Scientist: The target is an alanyl-tRNA synthetase from unclassified Schitoviridae, possibly just one domain of it: MKRIGLVVGHSHKEQGAVNQTFGCTEYEWNSKLVPLVASALHALDMQPVIFYRDDLSTLPQEINDADVDLVLSFHCNAFNRIASGTEVLHFHKSKKGKKLAQLVQDALVDVLGLRDRGLVPVTGGDRGGYLLQRVAAPAILLETFFIDNDVDFTIADGEKEELAKHIALAVKDYFG

The starting minibinder is: SMLEEAYEELKEKVKDAPEEVQEKFRAYYESLRAFLRESGREGDEEWIRKFMRYMGRKARVLLK

Co-folded model of the target and the binder:
């Protein structure tokens, strides 16, 4: 049984980006999505392992100690309330991370129909790169949509259940 | 359609707002309508009601 690490980005104390129109934070939004992804993974005979960020500096070791087969970190993008679309980050040196990222990116674009911003290779010093550099298993970071863009938010919020199903299917496809 | 009727009602409420606000609301509506059309959901009542609710919330915020 494959063990799938699911990391909720940010925390209750530091909630990340926000949609001011609808009153929702990145942490709140992904806190609702991740349990749905976990249920969808379980339905496909995989074992979800959910991680909440207490301290970013210790999080990679906590994940590595759990001995998971791969890791998805869940975030939302934000910029100027106009930027739109979906991207997935992977560590620049990780061939397995890139493979996983492409499968998940394709699934996200298929469900949401938002702009395909493609894969973003990162170093440890780049935004989102700290965790991806230090996790031993293949790891990716989902920037599922721009939370500060009201159109992106409206579409993504309506698609949570389909997102969860398609993310889980992409993870299954990764293993063959 | 229910979505278009809801939009026209809300558009009337924002018609005295600055032109930039009116354009932002129209652009939002057009983007949602395009999504429903392109995804084959123009007749999906659950999606339409969700979008009507979000449109109403956005209109209220734009009027402040």
């Amino acid at each position: 049984m494959k063990r799938i690490g699911l990391v909720v980005g940010h925390s209750h104390k530091e909630q990340g980006a926000v949609n001011q129109t609808f009153g929702c934070t990145e942490y709140e939004w992904n806190s609702k999505l991740v349990p749905l992804v976990a249920s969808a993974l379980h339905a496909l005979d995989m074992q979800p392992v959910i991680f909440y960020r207490d301290d970013l500096s210790t999080l990679p070791q906590e994940i590595n100690d759990a001995d998971v087969d791969l890791v998805l970190s869940f975030h939302c993008n934000a910029f100027n309330r106009i930027a739109s679309g979906t991207e997935v980050l992977h560590f620049h040196k990780s061939k397995k991370g890139k493979k996983l990222a492409q499968l998940v990116q394709d699934a996200l674009v298929d469900v949401l129909g938002l702009r395909d911003r493609g894969l973003v290779p990162v170093t440890g010093g780049d935004r989102g790169g700290y965790l991806l550099q230090r996790v031993a298993a293949p790891a990716i970071l989902l920037e599922t949509f721009f939370i500060d863009n009201d159109v992106d938010f409206t579409i993504a919020d309506g698609e949570k259940e389909e997102l969860a199903k398609h993310i889980a299917l992409a993870v299954k496809d990764y293993f063959g | 359609s229910m979505l278009e009727e809801a939009y026209e009602e809300l558009k009337e409420k924002v018609k005295d707002a600055p032109e930039e606000v009116q354009e932002k609301f129209r652009a939002y509506y057009e983007s949602l309508r395009a999504f429903l059309r392109e995804s084959g959901r123009e007749g999906d009542e659950e999606w339409i009601r969700k979008f009507m609710r979000y449109m109403g919330r956005k209109a209220r915020v734009l009027l402040k």

Colleague: All the structures and outcomes here are computed, and none has been confirmed by experiment.

Scientist: The first trial is K58→E, in the binder's third helix. K58 lies against the target's T21 and forms a salt bridge with its D150. What happens?

Colleague: The change is predicted to be severely damaging, and no reliable bound arrangement emerges. Reversing the charge puts an acid beside D150, probably turning attraction into repulsion. The starting design remains the incumbent, the best so far.

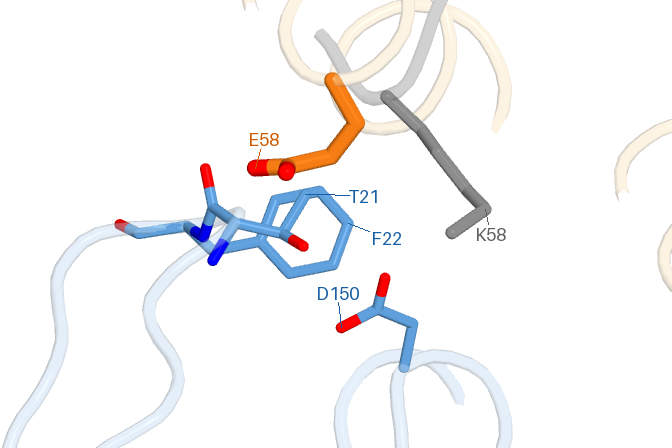
K58→E on the earlier pose near target T21, F22 and D150, with the old side chain gray, the new one orange and target residues blue. Throughout, dashed lines are the polar contacts of just the one model drawn; a bond that most other predictions lack is treated as absent in the text.

Scientist: What about K58→Y, replacing that same salt-bridging lysine?

Colleague: This is predicted to strengthen binding, and it becomes the incumbent. Y58 touches the target's T21, F22 and D150 and hydrogen bonds to D150, so it seems to satisfy the acid while adding a broad ring surface. The binder also shifts: its F35 reaches target G113 and L114, and its W47 reaches I155. In exchange, its S31 and L32 leave V151 and T154, and its R41 loses a salt bridge to E159.

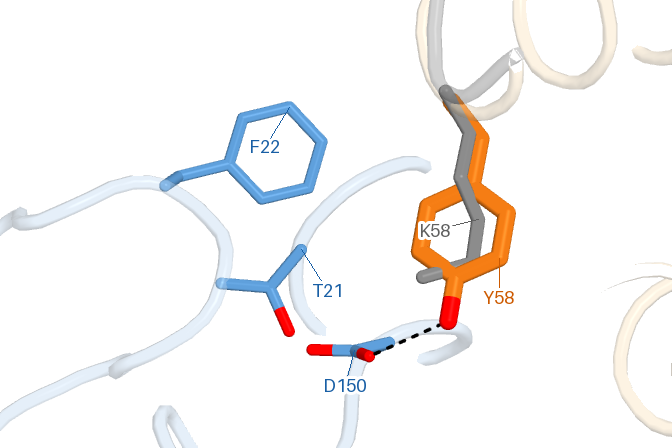
K58→Y on the new pose, beside target T21, F22 and D150.

Scientist: Also in the third helix, F51 rests on the target's I155. How does F51→E fare?

Colleague: It is predicted to weaken binding drastically, leaving no dependable pose. I155 offers only hydrocarbon, so a glutamate there would probably give up water with nothing to compensate its charge. F51 stays.

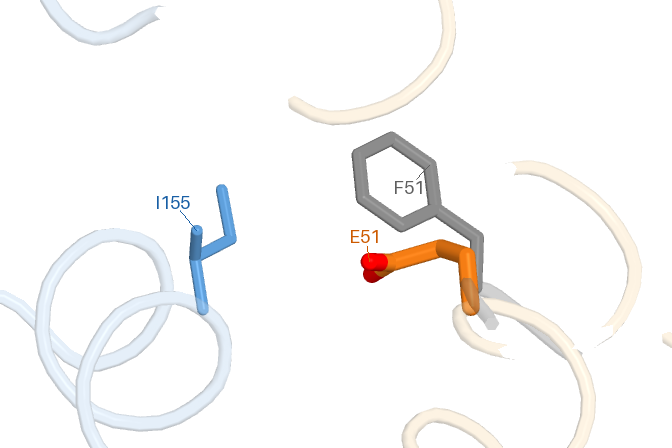
F51→E on the earlier pose, beside target I155.

Scientist: In the binder's second helix, Y28 covers target D150, V151 and T154 and hydrogen bonds to T154. What does Y28→I do?

Colleague: That variant is predicted to bind far more weakly. I28 touches the target's F22 and D150 but misses V151 and T154. The binder's W47 trades I155 for G113, while its K50 and R57 lose their contact with E159 and F22. Isoleucine likely lacks the reach, and it has no hydroxyl for T154.

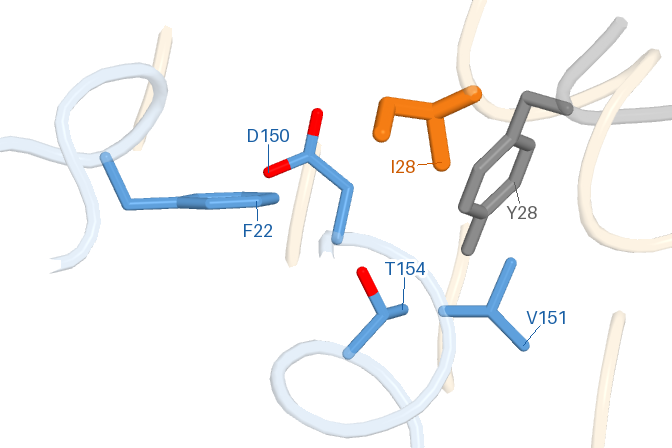
Y28→I with target F22, D150, V151 and T154.

Scientist: And Y28→N, putting a polar side chain in place of the tyrosine that bonds to target T154?

Colleague: This too is predicted to be highly damaging, with the binder's placement now uncertain. Asparagine can form hydrogen bonds, but is presumably too short to stand in for the ring. The incumbent keeps Y28.

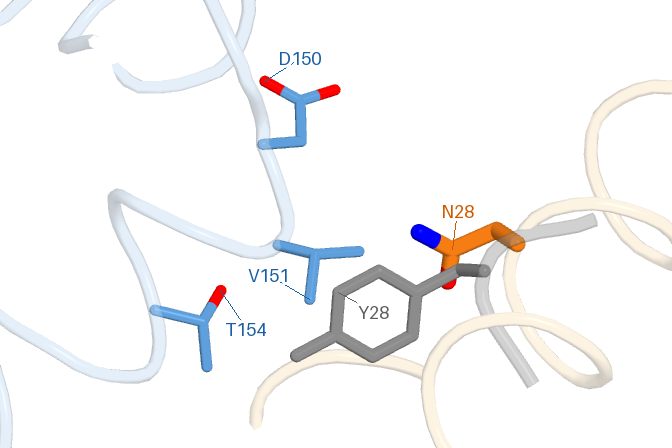
Y28→N with target D150, V151 and T154.

Scientist: Further along that helix, F35 sits against target G113, L114 and I155. What comes of F35→Y?

Colleague: The added hydroxyl is predicted to be advantageous, so Y35 joins Y58 in the incumbent. The ring keeps L114 and I155, and the main gains are nearby. Binder E38 forms a salt bridge with target R115, binder S39 meets G113, and binder R41 hydrogen bonds to the D110 backbone, although W47 leaves I155. Tyrosine may seat this end of the helix better against the target's loop, but its own contacts don't show how.

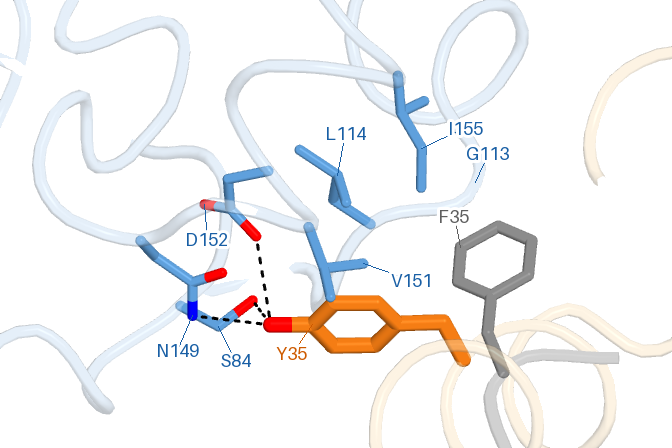
F35→Y among target residues including G113, L114, V151 and I155.

Scientist: The binder's L32 only grazes target V151 and I155. What is the forecast for L32→Q?

Colleague: Binding is predicted to weaken sharply, and the complex has no trustworthy arrangement. Such light contact hardly explains that. Leucine may help hold the binder's helices together, or glutamine may be too polar beside those hydrophobic residues. L32 is retained.

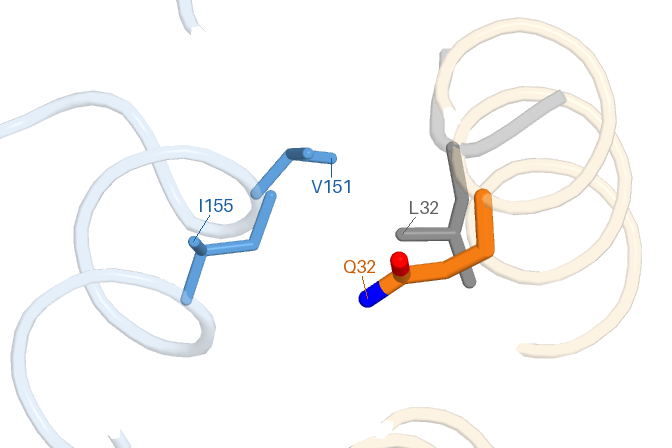
L32→Q with target V151 and I155.

Scientist: Binder Y58 contacts target T21, F22 and D150, with a hydrogen bond to D150. Suppose we take Y58→W?

Colleague: The larger ring is predicted to be very damaging, so Y58 stays. Tryptophan touches the same residues but makes no hydrogen bond to D150, and the binder's E38, S39 and R41 lose their recent gains. The site seems to need a well-placed donor for D150, which lysine and tyrosine both supply.

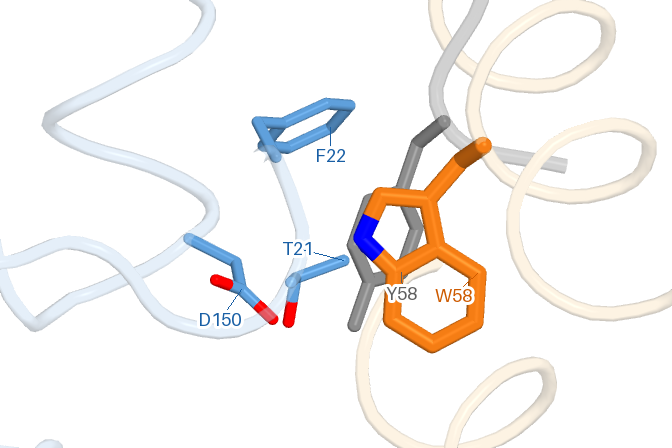
Y58→W with target T21, F22 and D150.

Scientist: Back at binder Y28, still lying across target D150, V151 and T154, what about Y28→E?

Colleague: It is predicted to bind much more weakly, and no convincing pose is found. The ring is gone, as with isoleucine and asparagine, and a negative charge near D150 may add to the cost.

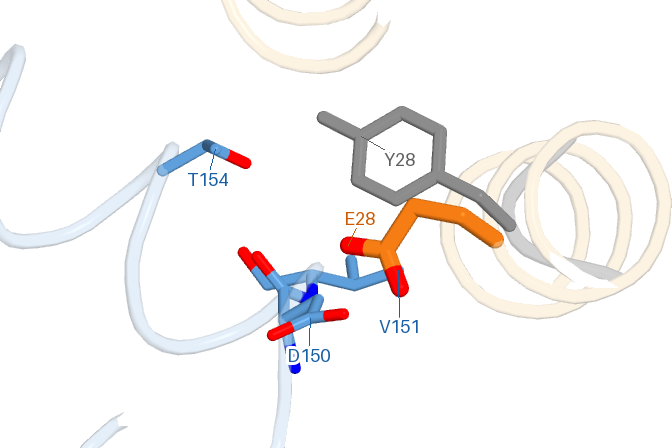
Y28→E on the earlier pose, near target D150, V151 and T154.

Scientist: R41, in a binder loop, hydrogen bonds to the backbone of target D110 and V111. How does R41→K compare?

Colleague: Though the charge is preserved, the change is predicted to weaken binding. K41 finds no lasting partner, and binder E38 and S39 lose target R115 and G113. Lysine may be unable to mimic arginine's branched hydrogen-bonding tip, but the accompanying losses could matter just as much. R41 remains.

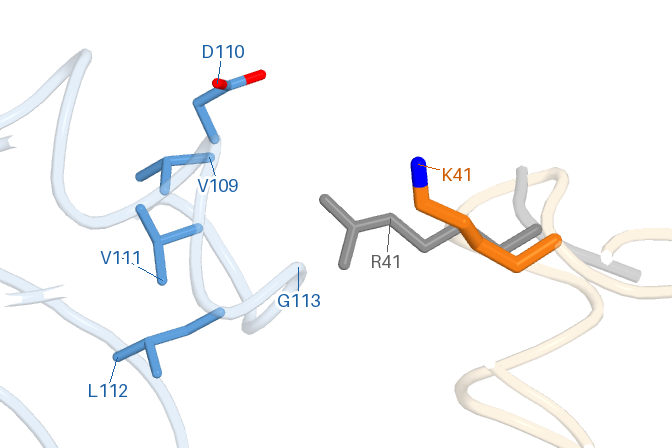
R41→K beside the target stretch from V109 to G113.

Scientist: Binder E38, in the second helix, has that salt bridge to target R115. What follows from E38→I?

Colleague: A large loss of binding is predicted, so the glutamate stays. I38 makes no stable contact and the binder moves. Its Y35 leaves target L114 and bonds to E159, its S39 and R41 release G113 and D110, and its S31 and L32 return to V151 and T154. The charge pair probably helps anchor the binder at this loop.

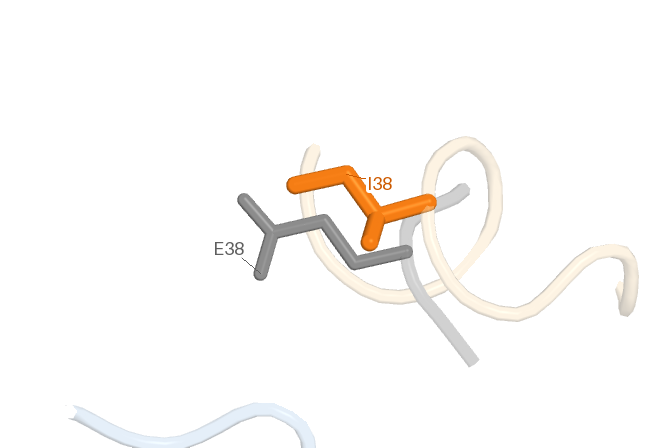
E38→I on the new pose, with no target residue near enough to draw.

Scientist: K11, in the binder's first helix, has no persistent contact with the target. What about K11→R?

Colleague: It is predicted to be tolerated, with essentially no effect. R11 doesn't engage the target either, as might be expected for a similar side chain away from the interface. The incumbent is unchanged.

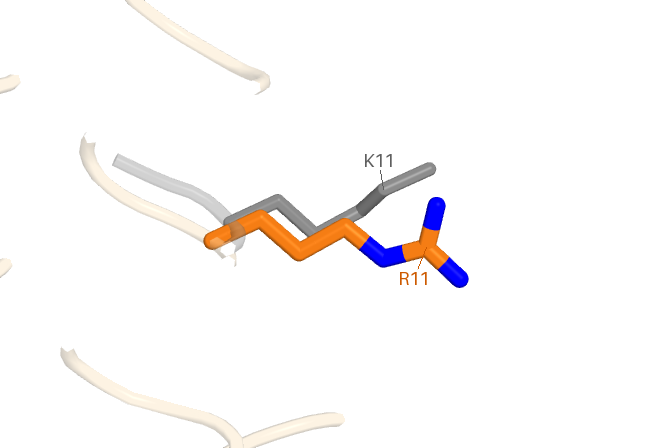
K11→R, with no target residue near enough to draw.

Scientist: In the third helix, Y54 lies along target T154, I155 and G158 and hydrogen bonds to E159. How does Y54→K do?

Colleague: This design is predicted to bind far more weakly and is set aside. In a shifted pose, K54 touches target F22, F153 and T154 and forms a salt bridge with D157. Meanwhile, binder Y35, E38 and S39 lose L114, R115 and G113. The new charge pair apparently cannot replace a ring laid along the target's helix.

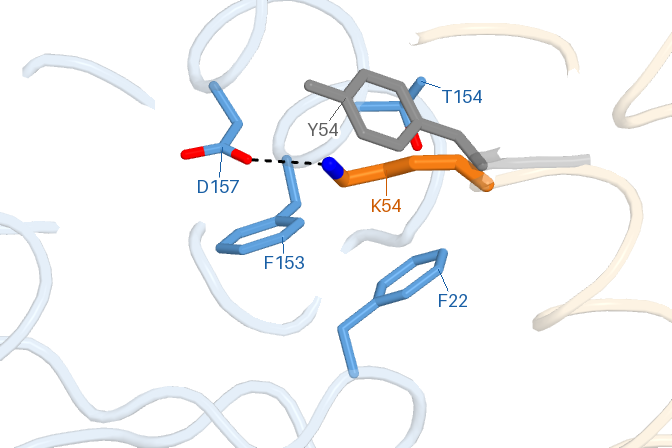
Y54→K on the new pose, with target F22, F153, T154 and D157.

Scientist: A turn further on, binder R57 leans on target F22 and makes a salt bridge with D157. What does R57→I bring?

Colleague: It is predicted to be strongly damaging. I57 still touches F22 but cannot pair with D157, and the binder again slides, losing the same contacts with target G113, L114 and R115. That suggests the salt bridge helps position the whole binder, and R57 is kept.

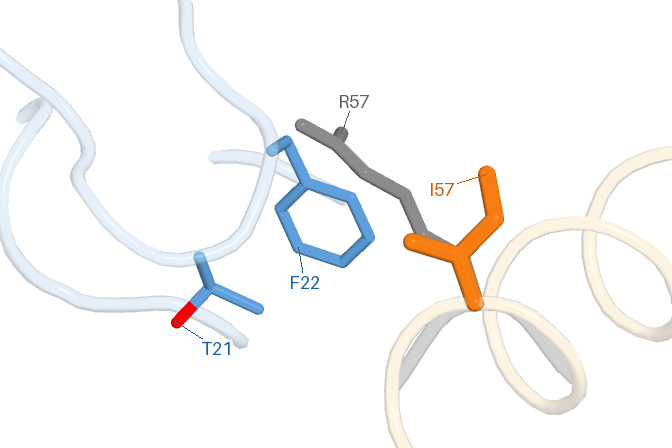
R57→I on the new pose, with target T21 and F22.

Scientist: Binder Y28 hydrogen bonds to target T154 and touches V151 and the acidic D150. What happens with Y28→R?

Colleague: Arginine is predicted to weaken binding greatly, with no well-defined complex. It could in principle pair with D150, yet hydrophobic, polar, acidic and basic replacements have now all fared badly. Tyrosine's combination of ring and hydroxyl is the likely requirement.

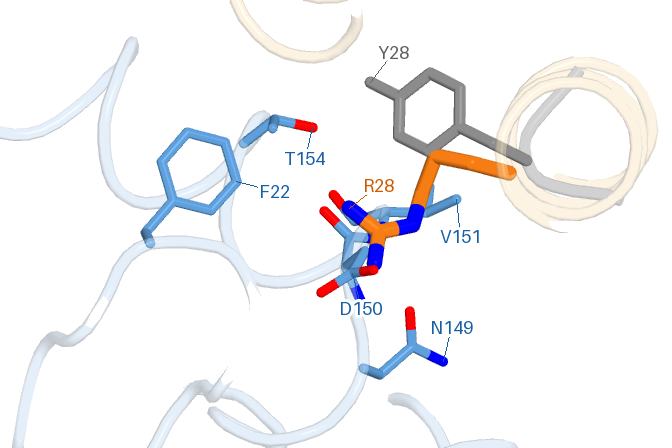
Y28→R on the earlier pose, near target residues including D150, V151 and T154.

Scientist: W47, in the binder's third helix, rests against target E159. And W47→F?

Colleague: The variant is predicted to bind more weakly, so W47 stays. F47 has no consistent target contact. Binder Y54 settles against E159, but S39 loses target G113 and R41 loses its bond to V111. The smaller ring probably cannot span the gap.

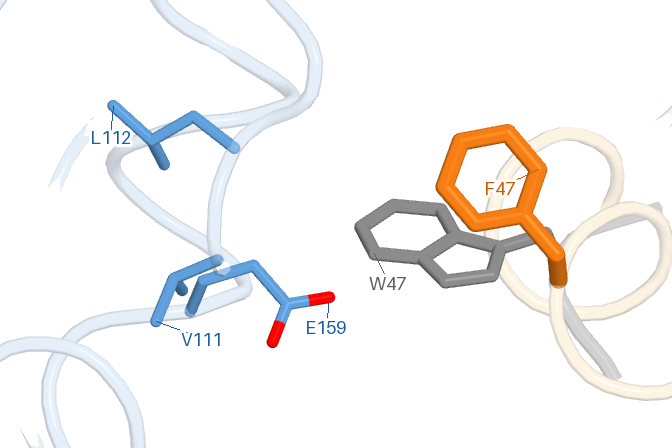
W47→F with target V111, L112 and E159.

Scientist: Returning to binder F51, which still rests on target I155, what about F51→L?

Colleague: Leucine is predicted to bind more tightly than phenylalanine here, and it enters the incumbent. L51 keeps I155, while binder L32 gains target V151, W47 regains I155, and Y54 hydrogen bonds to the G158 backbone. A smaller side chain may let its neighbors close in, while preserving the hydrophobic character that glutamate lacked.

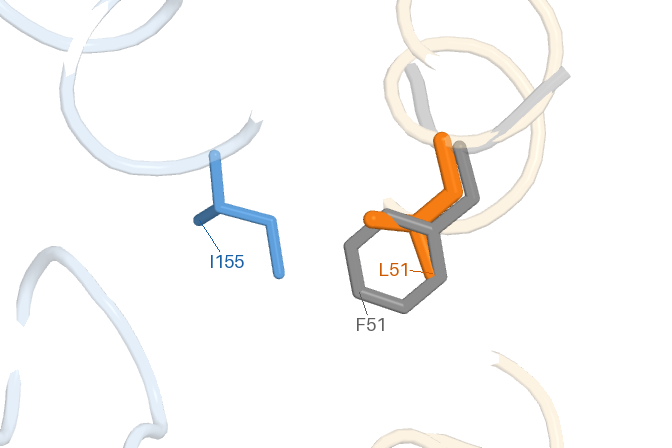
F51→L beside target I155.

Scientist: In this incumbent, the binder's loop residue R41 hydrogen bonds to the backbone of target D110. What does R41→L do?

Colleague: It is predicted to be tolerated, with no clear gain, so R41 stays. L41 holds no regular contact with the target, which implies that the bond is dispensable here. Lysine's earlier penalty may therefore reflect the neighboring contacts it lost, though that trial was in a design with F51.

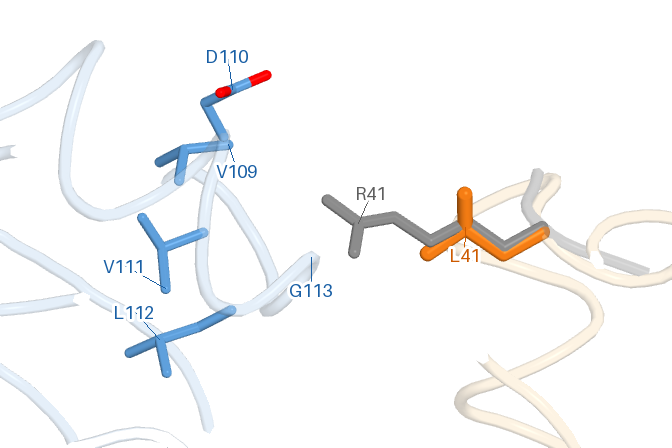
R41→L beside the target stretch from V109 to G113.

Scientist: Which design comes out best overall?

Colleague: The one carrying K58→Y, F35→Y and F51→L. It is predicted to bind far more tightly than the start, with a confidently modelled interface: SMLEEAYEELKEKVKDAPEEVQEKFRAYYESLRAYLRESGREGDEEWIRKLMRYMGRYARVLLK

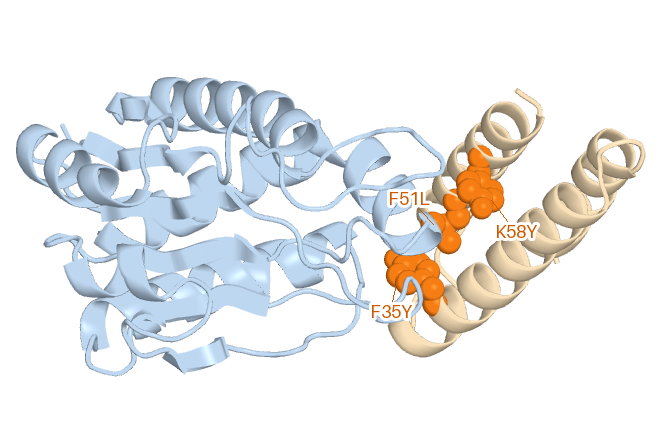
The final complex, with the target pale blue, the binder pale orange and the side chains that differ from the start as orange spheres.

Scientist: So what does this target want from a binder?

Colleague: The predictions favor tyrosines with hydrogen-bonding partners: binder Y28 at target T154, Y54 at G158 and E159, Y58 at D150 beside T21 and F22, and Y35, which in the final design bonds to the L112 backbone while covering L114 and I155. Around target V151 and I155 they favor hydrophobic side chains, with leucine at binder positions 32 and 51 and the larger tryptophan at 47. Binder E38 and R57 supply opposite charges for target R115 and D157, and appear to hold the pose.

They argue against acids facing target D150 or I155, glutamine at binder position 32, tryptophan at 58, and giving up the rings at 28 and 54 or the charges at 38 and 57. Binder position 11 accepts arginine and position 41 accepts leucine, though lysine at 41 is predicted to weaken binding.